Client: The target is an ArsR family transcriptional regulator from Polyangium: MGDQQDRGSKPDGGLRTSSGPIPTELVQFIQEHVSSLEQLEVMFLLRDTAAREWRAEEVSRELGSSLMSIGRRLEHLAEARFVKVRPTERGPVYQHGPESEEIAALIDAAAKLYKERRLAVIDLVYGRPESDLRAFSDAFMLKKK

The starting minibinder is: MSEEEKRAVRILKKAAEESRNFRKMDPEDLLISVMRELDNDPEISDEVKRKYPRALLKAFKAQ

Consultant: All structures and binding effects here are computed rather than measured, and could be mistaken.

Client: Does the R20Q+N40S+F60Y variant bind the target more tightly than the starting sequence?

Consultant: The starting binder has no reliable placement, so its contacts are unknown. Predicted binding is essentially unchanged, and the variant is no easier to place.

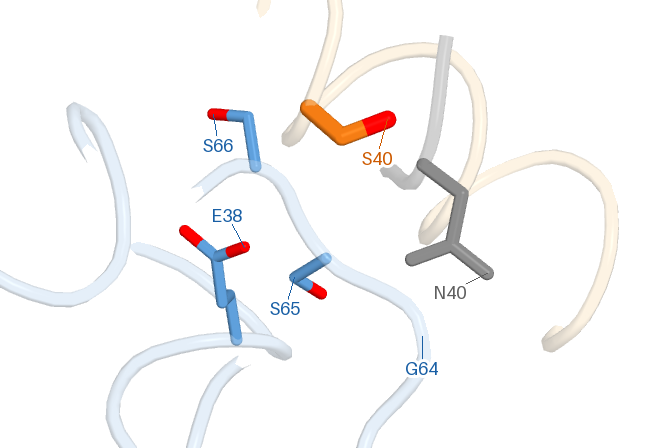
Binder N40S near target E38, S65 and S66, with the old side chain gray, the new one orange and target residues blue. In every panel, a dashed line is a polar contact in that particular model; the discussion ignores those that don't recur across predictions.

Client: Does E28M+M35W, at helix 2 positions with unknown contacts, make the binder stickier?

Consultant: No, it is predicted to be less sticky. It removes a charge and adds bulk, but no dependable structure shows whether either matters.

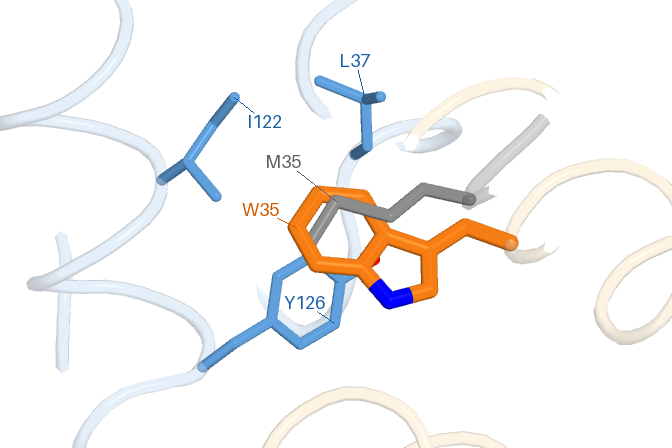
Binder M35W near target L37, I122 and Y126.

Client: Is R20M+D29Q+Y52F, with a mutation in each helix, a better or a worse binder?

Consultant: Worse, by prediction. Neither old nor new residues have trustworthy contacts to explain it, and the starting binder remains the parent sequence.

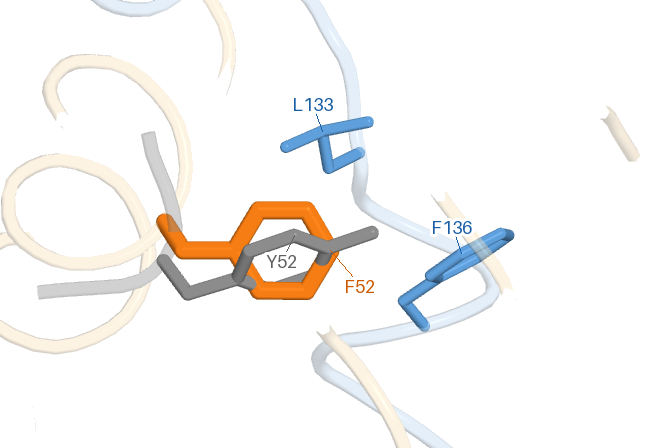
Binder Y52F near target L133 and F136.

Client: Does L12A+I32V+N40S, which shrinks all three side chains, bind more tightly?

Consultant: Yes, it is predicted to, and it becomes the parent sequence. The binder now has a defined placement. Its A12 rests against target F136 and F140, and its V32 against target L37 and R118. Its S40 meets target S65 and hydrogen-bonds with the target backbone at S66. Smaller side chains may let the helices fit closer, though N40S brings no gain in its earlier combination.

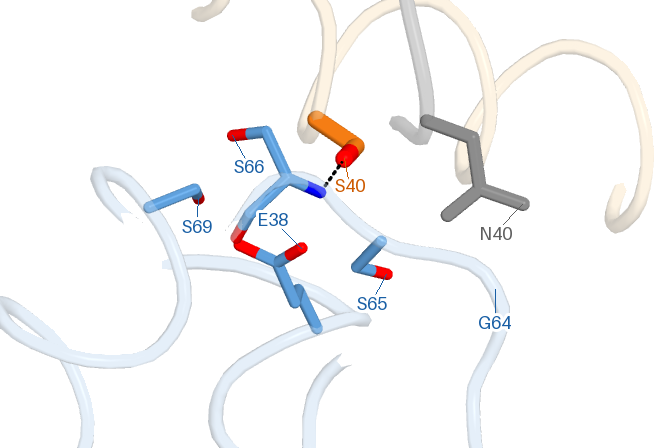
Binder N40S near target G64, S65 and S66.

Client: Is L30I+D39E+R54K stickier? Binder L30 touches target F140, D39 bonds with target S36, E38 and R73, and R54 engages target Y126 and E130.

Consultant: No, about equally sticky in the prediction, so it is not kept. Binder E39 and K54 preserve the salt bridges to target R73 and E130, while I30 only grazes the target. Gains and losses elsewhere may cancel.

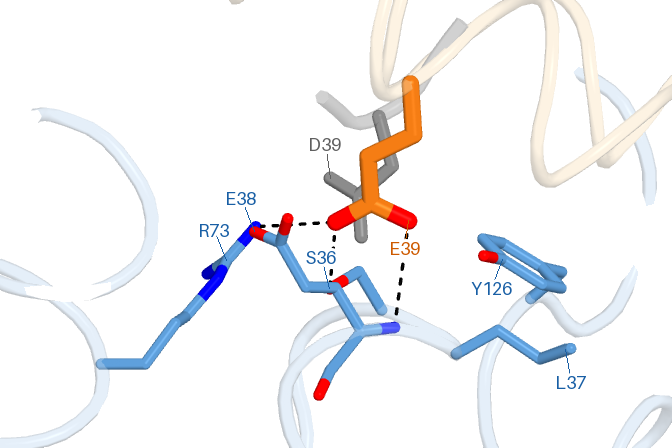
Binder D39E near target S36, E38 and R73.

Client: Could you assess K13A+E28K+D29E? Binder K13 brushes target A139, while E28 and D29 both form salt bridges with target R118.

Consultant: A far worse binder is predicted, with no settled placement. Reversing the charge at binder position 28 probably repels target R118, although the other mutations may contribute.

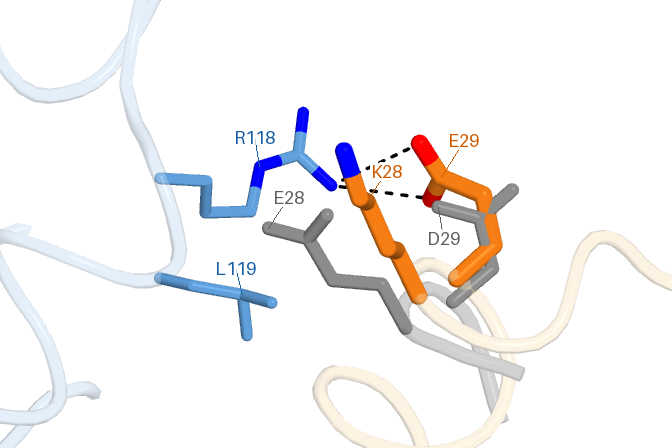
Binder E28K+D29E near target R118 and L119.

Client: Does L31F+P53Y+R54I tighten binding? Binder L31 grazes target L119 and F140, P53 lies against target Y126, and R54 bonds with target Y126 and E130.

Consultant: No; predicted binding is much weaker, and the new contacts are uncertain. Isoleucine cannot keep the salt bridge to target E130, and the added rings may crowd the interface.

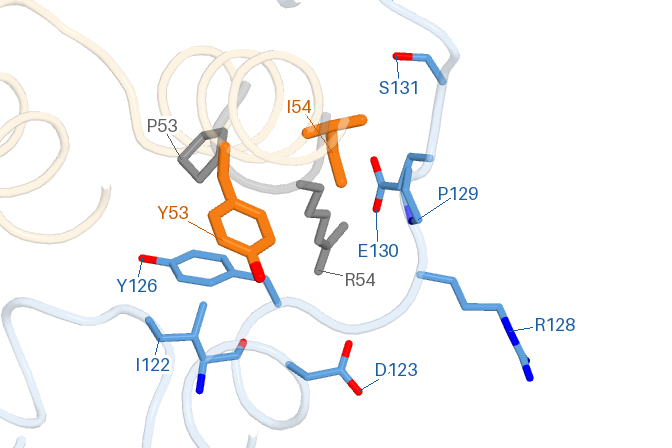
Binder P53Y+R54I, laid onto the parent's pose, near target Y126 and E130.

Client: Does L31F+K58Y make it stickier? Binder L31 only just reaches the target, and K58 rests on target P129.

Consultant: No, it is expected to be far less sticky, with no clear docking position. Both variants containing L31F fare badly, which suggests that a ring fits poorly there without isolating the cause.

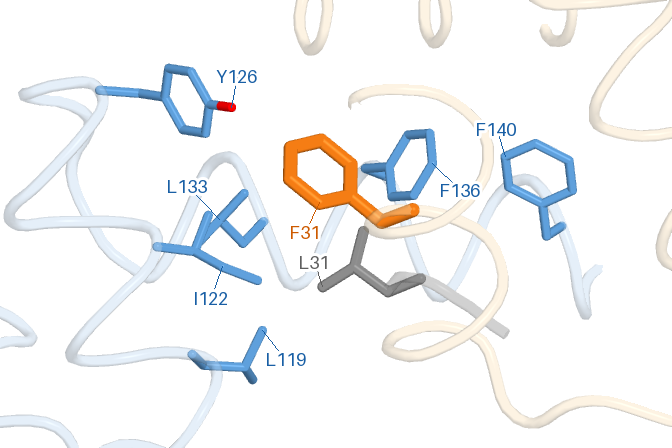
Binder L31F near target L119, F136 and F140.

Client: Is L30V+S40Y+Y52I better or worse? Binder L30 touches target F140, S40 meets target S65 and S66, and Y52 lies against target L133 and F136.

Consultant: Far worse, as modelled, and it cannot be placed reliably. Tyrosine may be too large beside the target's serine loop, while the other mutations trim hydrophobic surface.

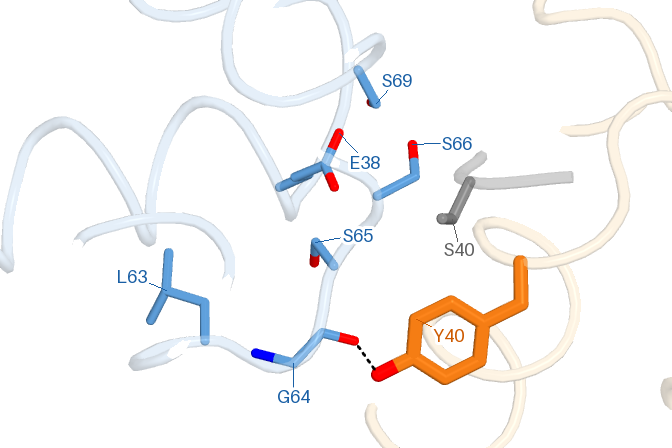
Binder S40Y near target G64, S65 and S66.

Client: Does K13Y+R54H+L57G bind more tightly? Binder K13 skims target A139, R54 pairs with target E130, and L57 sits against target I122 and D123.

Consultant: No; computed binding is far weaker, and the arrangement becomes uncertain. Glycine removes leucine's packing and may loosen helix 3, while histidine is a short, mostly neutral substitute for arginine.

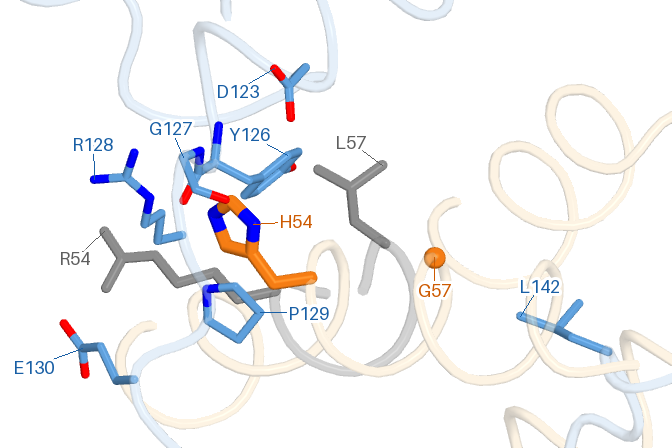
Binder R54H+L57G, laid onto the parent's pose, near target D123, Y126 and E130.

Client: Is E28Y+Y52V stickier? Binder E28 bonds with target R118 and L119, and Y52 covers target L133 and F136.

Consultant: No, less sticky by prediction. The new contacts are unresolved, but losing a salt bridge and an aromatic surface could account for it.

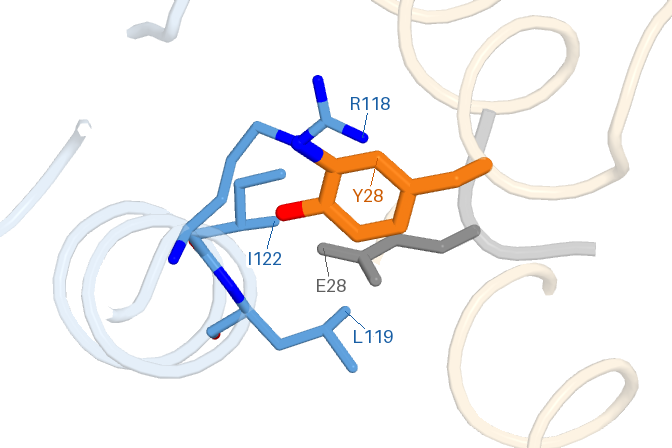
Binder E28Y near target R118, L119 and I122.

Client: How would you judge A16F+R36Y? Binder A16 lightly touches target A139, F140 and M141, and R36 forms a salt bridge with target E41.

Consultant: I expect a worse binder, and its placement is unclear. Tyrosine cannot replace the charge facing target E41, and phenylalanine may not fit where alanine does.

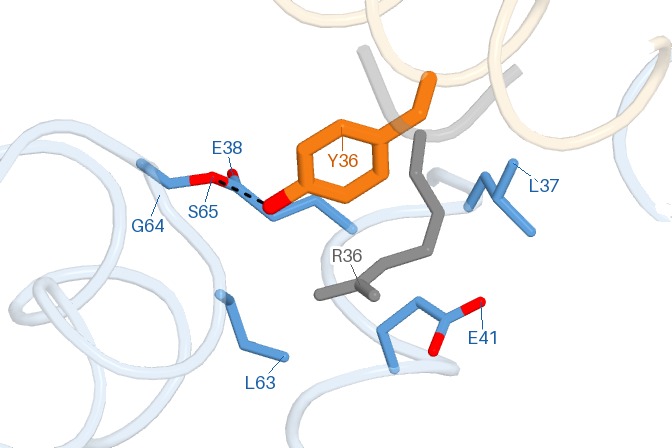
Binder R36Y near target E41 and L63.

Client: Does K58E+F60L bind more tightly? Binder K58 contacts target P129, and F60 contacts target L119 and L142.

Consultant: No; modelled binding is weaker, without a dependable structure. Leucine may fill the hydrophobic contact less well, and glutamate may be unwelcome near the acidic stretch following target P129.

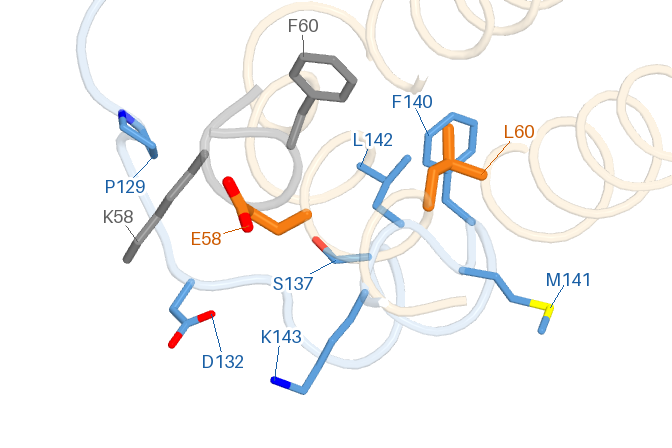
Binder K58E+F60L, laid onto the parent's pose, near target P129, D132 and L142.

Client: Does E18D+D39E+P53N make it stickier? Binder E18 has no lasting contact, D39 bonds with target S36, E38 and R73, and P53 leans on target Y126.

Consultant: Yes, it is predicted to be far stickier, and it becomes the parent sequence. Binder E39 and N53 both hydrogen-bond to target Y126, and binder R50 gains contacts with target S35 and Y126. Binder D18 stays uninvolved, and S40 loses some hold on the serine loop. Replacing proline may steady helix 3 while giving the target's tyrosine a polar partner. D39E brings no gain in its earlier combination, which points toward P53N, though they may cooperate.

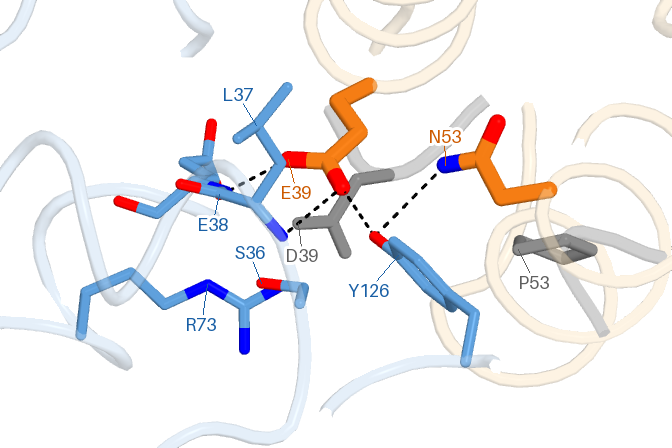
Binder D39E+P53N near target L37, E38 and Y126.

Client: Is R50L+N53F a better or a worse binder? Binder R50 hydrogen-bonds to the target backbone at S35 and V125, and N53 to target Y126.

Consultant: Much worse, according to the prediction, with no well-defined complex. Neither new side chain can form hydrogen bonds, so hydrophobic bulk alone seems insufficient here.

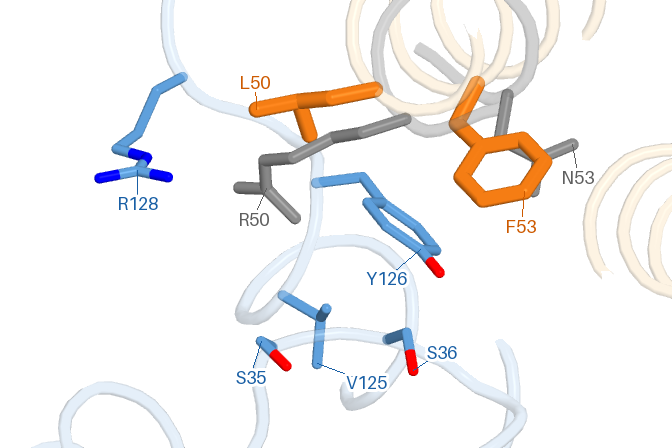
Binder R50L+N53F near target S35, V125 and Y126.

Client: Does L31G+R50Q+R54F tighten binding? Binder L31 brushes target L119, while R50 and R54 both lie against target Y126.

Consultant: No; predicted binding is far weaker, and the contacts cannot be assigned. Glycine may destabilize helix 2, glutamine may fall short of the target backbone, and phenylalanine offers no polar group.

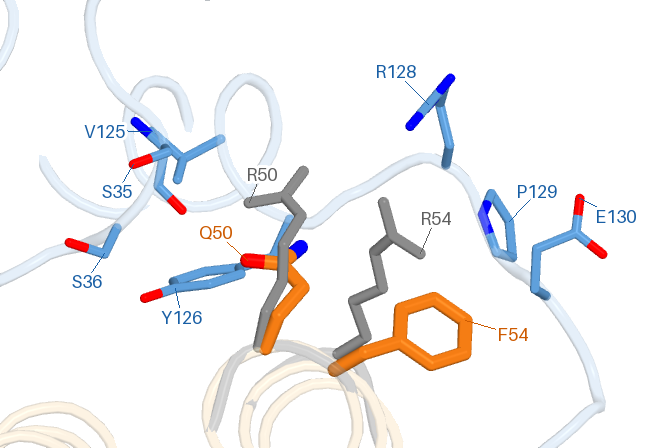
Binder R50Q+R54F, laid onto the parent's pose, near target V125, Y126 and R128.

Client: Is E5D+R54K stickier? Binder E5 has no persistent contact, and R54 touches target Y126 while close to the like-charged target R128.

Consultant: Yes, stickier as modelled, making it the parent sequence. Binder K54 fits against target Y126, R128 and P129, hydrogen-bonds to the backbone of that arginine and forms a salt bridge with target E130. Binder D5 remains uninvolved, so lysine is the likelier cause. Its benefit may depend on context, since the earlier variant containing R54K comes out even.

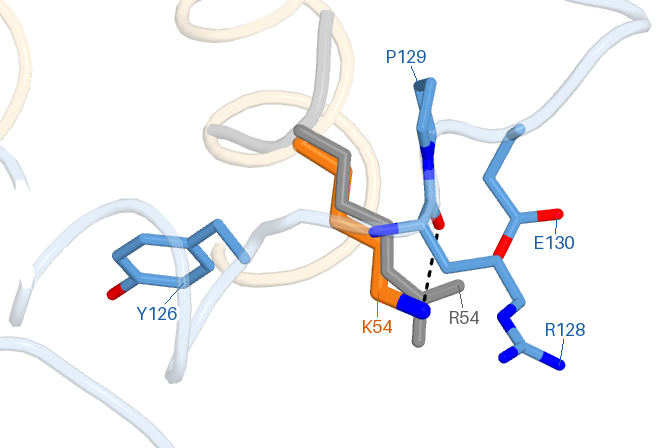
Binder R54K near target Y126, R128, P129 and E130.

Client: Could you assess L30I+E37K+R50Y? Binder L30 and E37 currently lack stable contacts, while R50 touches target Y126 and bonds to the target backbone at S35 and V125.

Consultant: A better binder is predicted, and the mutations are kept. The binder shifts, with its Y50 keeping the bond to target V125 and lying against target Y126 and L133. Binder K54 gains a bond to the backbone of target Y126, while V9 and A12 leave target F136. Unlike leucine or glutamine, tyrosine combines a broad ring with a far-reaching hydrogen-bond donor, which may explain the gain, though R50Y is not isolated.

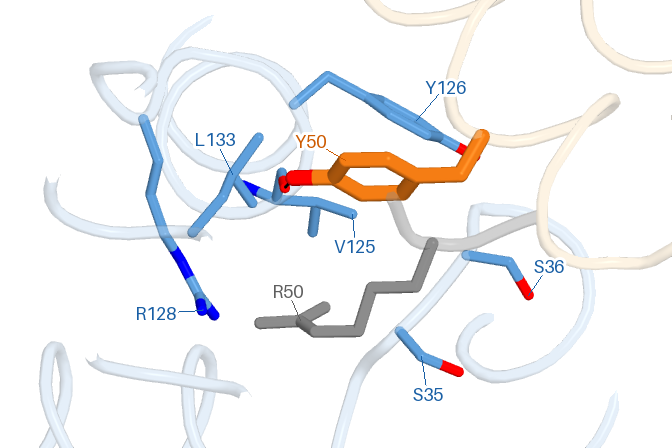
Binder R50Y near target V125, Y126 and L133.

Client: Which sequence is best overall?

Consultant: This latest one, predicted to bind far better than the start. It carries E5D+L12A+E18D+L30I+I32V+E37K+D39E+N40S+R50Y+P53N+R54K: MSEEDKRAVRIAKKAAEDSRNFRKMDPEDILVSVMRKLESDPEISDEVKYKYNKALLKAFKAQ

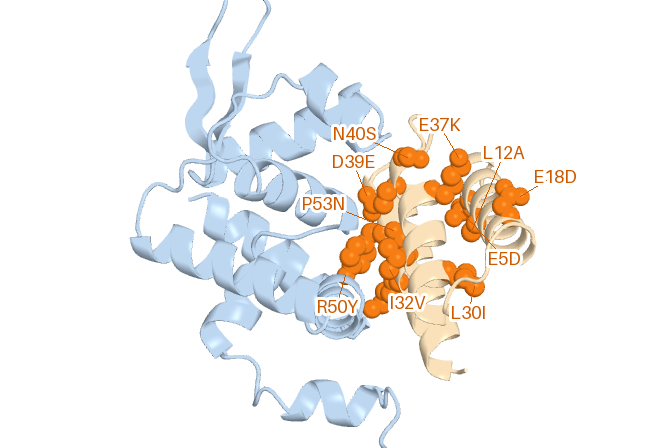
The final complex, with the target pale blue, the binder pale orange and side chains that differ from the start as orange spheres.

Client: What does this target want from a binder?

Consultant: The predictions favor surrounding target Y126 with binder helices 2 and 3. Binder E39 and N53 hydrogen-bond to it, while hydrophobic M35 and L57 cover it and target I122. Binder positions 50 and 54 suit side chains that both pack and donate hydrogen bonds to the target backbone, with tyrosine and lysine faring best.

Around that center, they favor complementary charges: binder E28 and D29 with target R118, binder R36 with target E41, binder D46 with target R72 and R73, and binder K61 with target D123. They also favor small residues at binder positions 12, 32 and 40, and binder F60 against target L119.

They disfavor removing the charges at binder positions 28 and 36, purely hydrophobic replacements at 50, 53 and 54, rings at 31 or 40, and glycine within the helices. Every variant combines mutations, so each of these preferences remains an inference.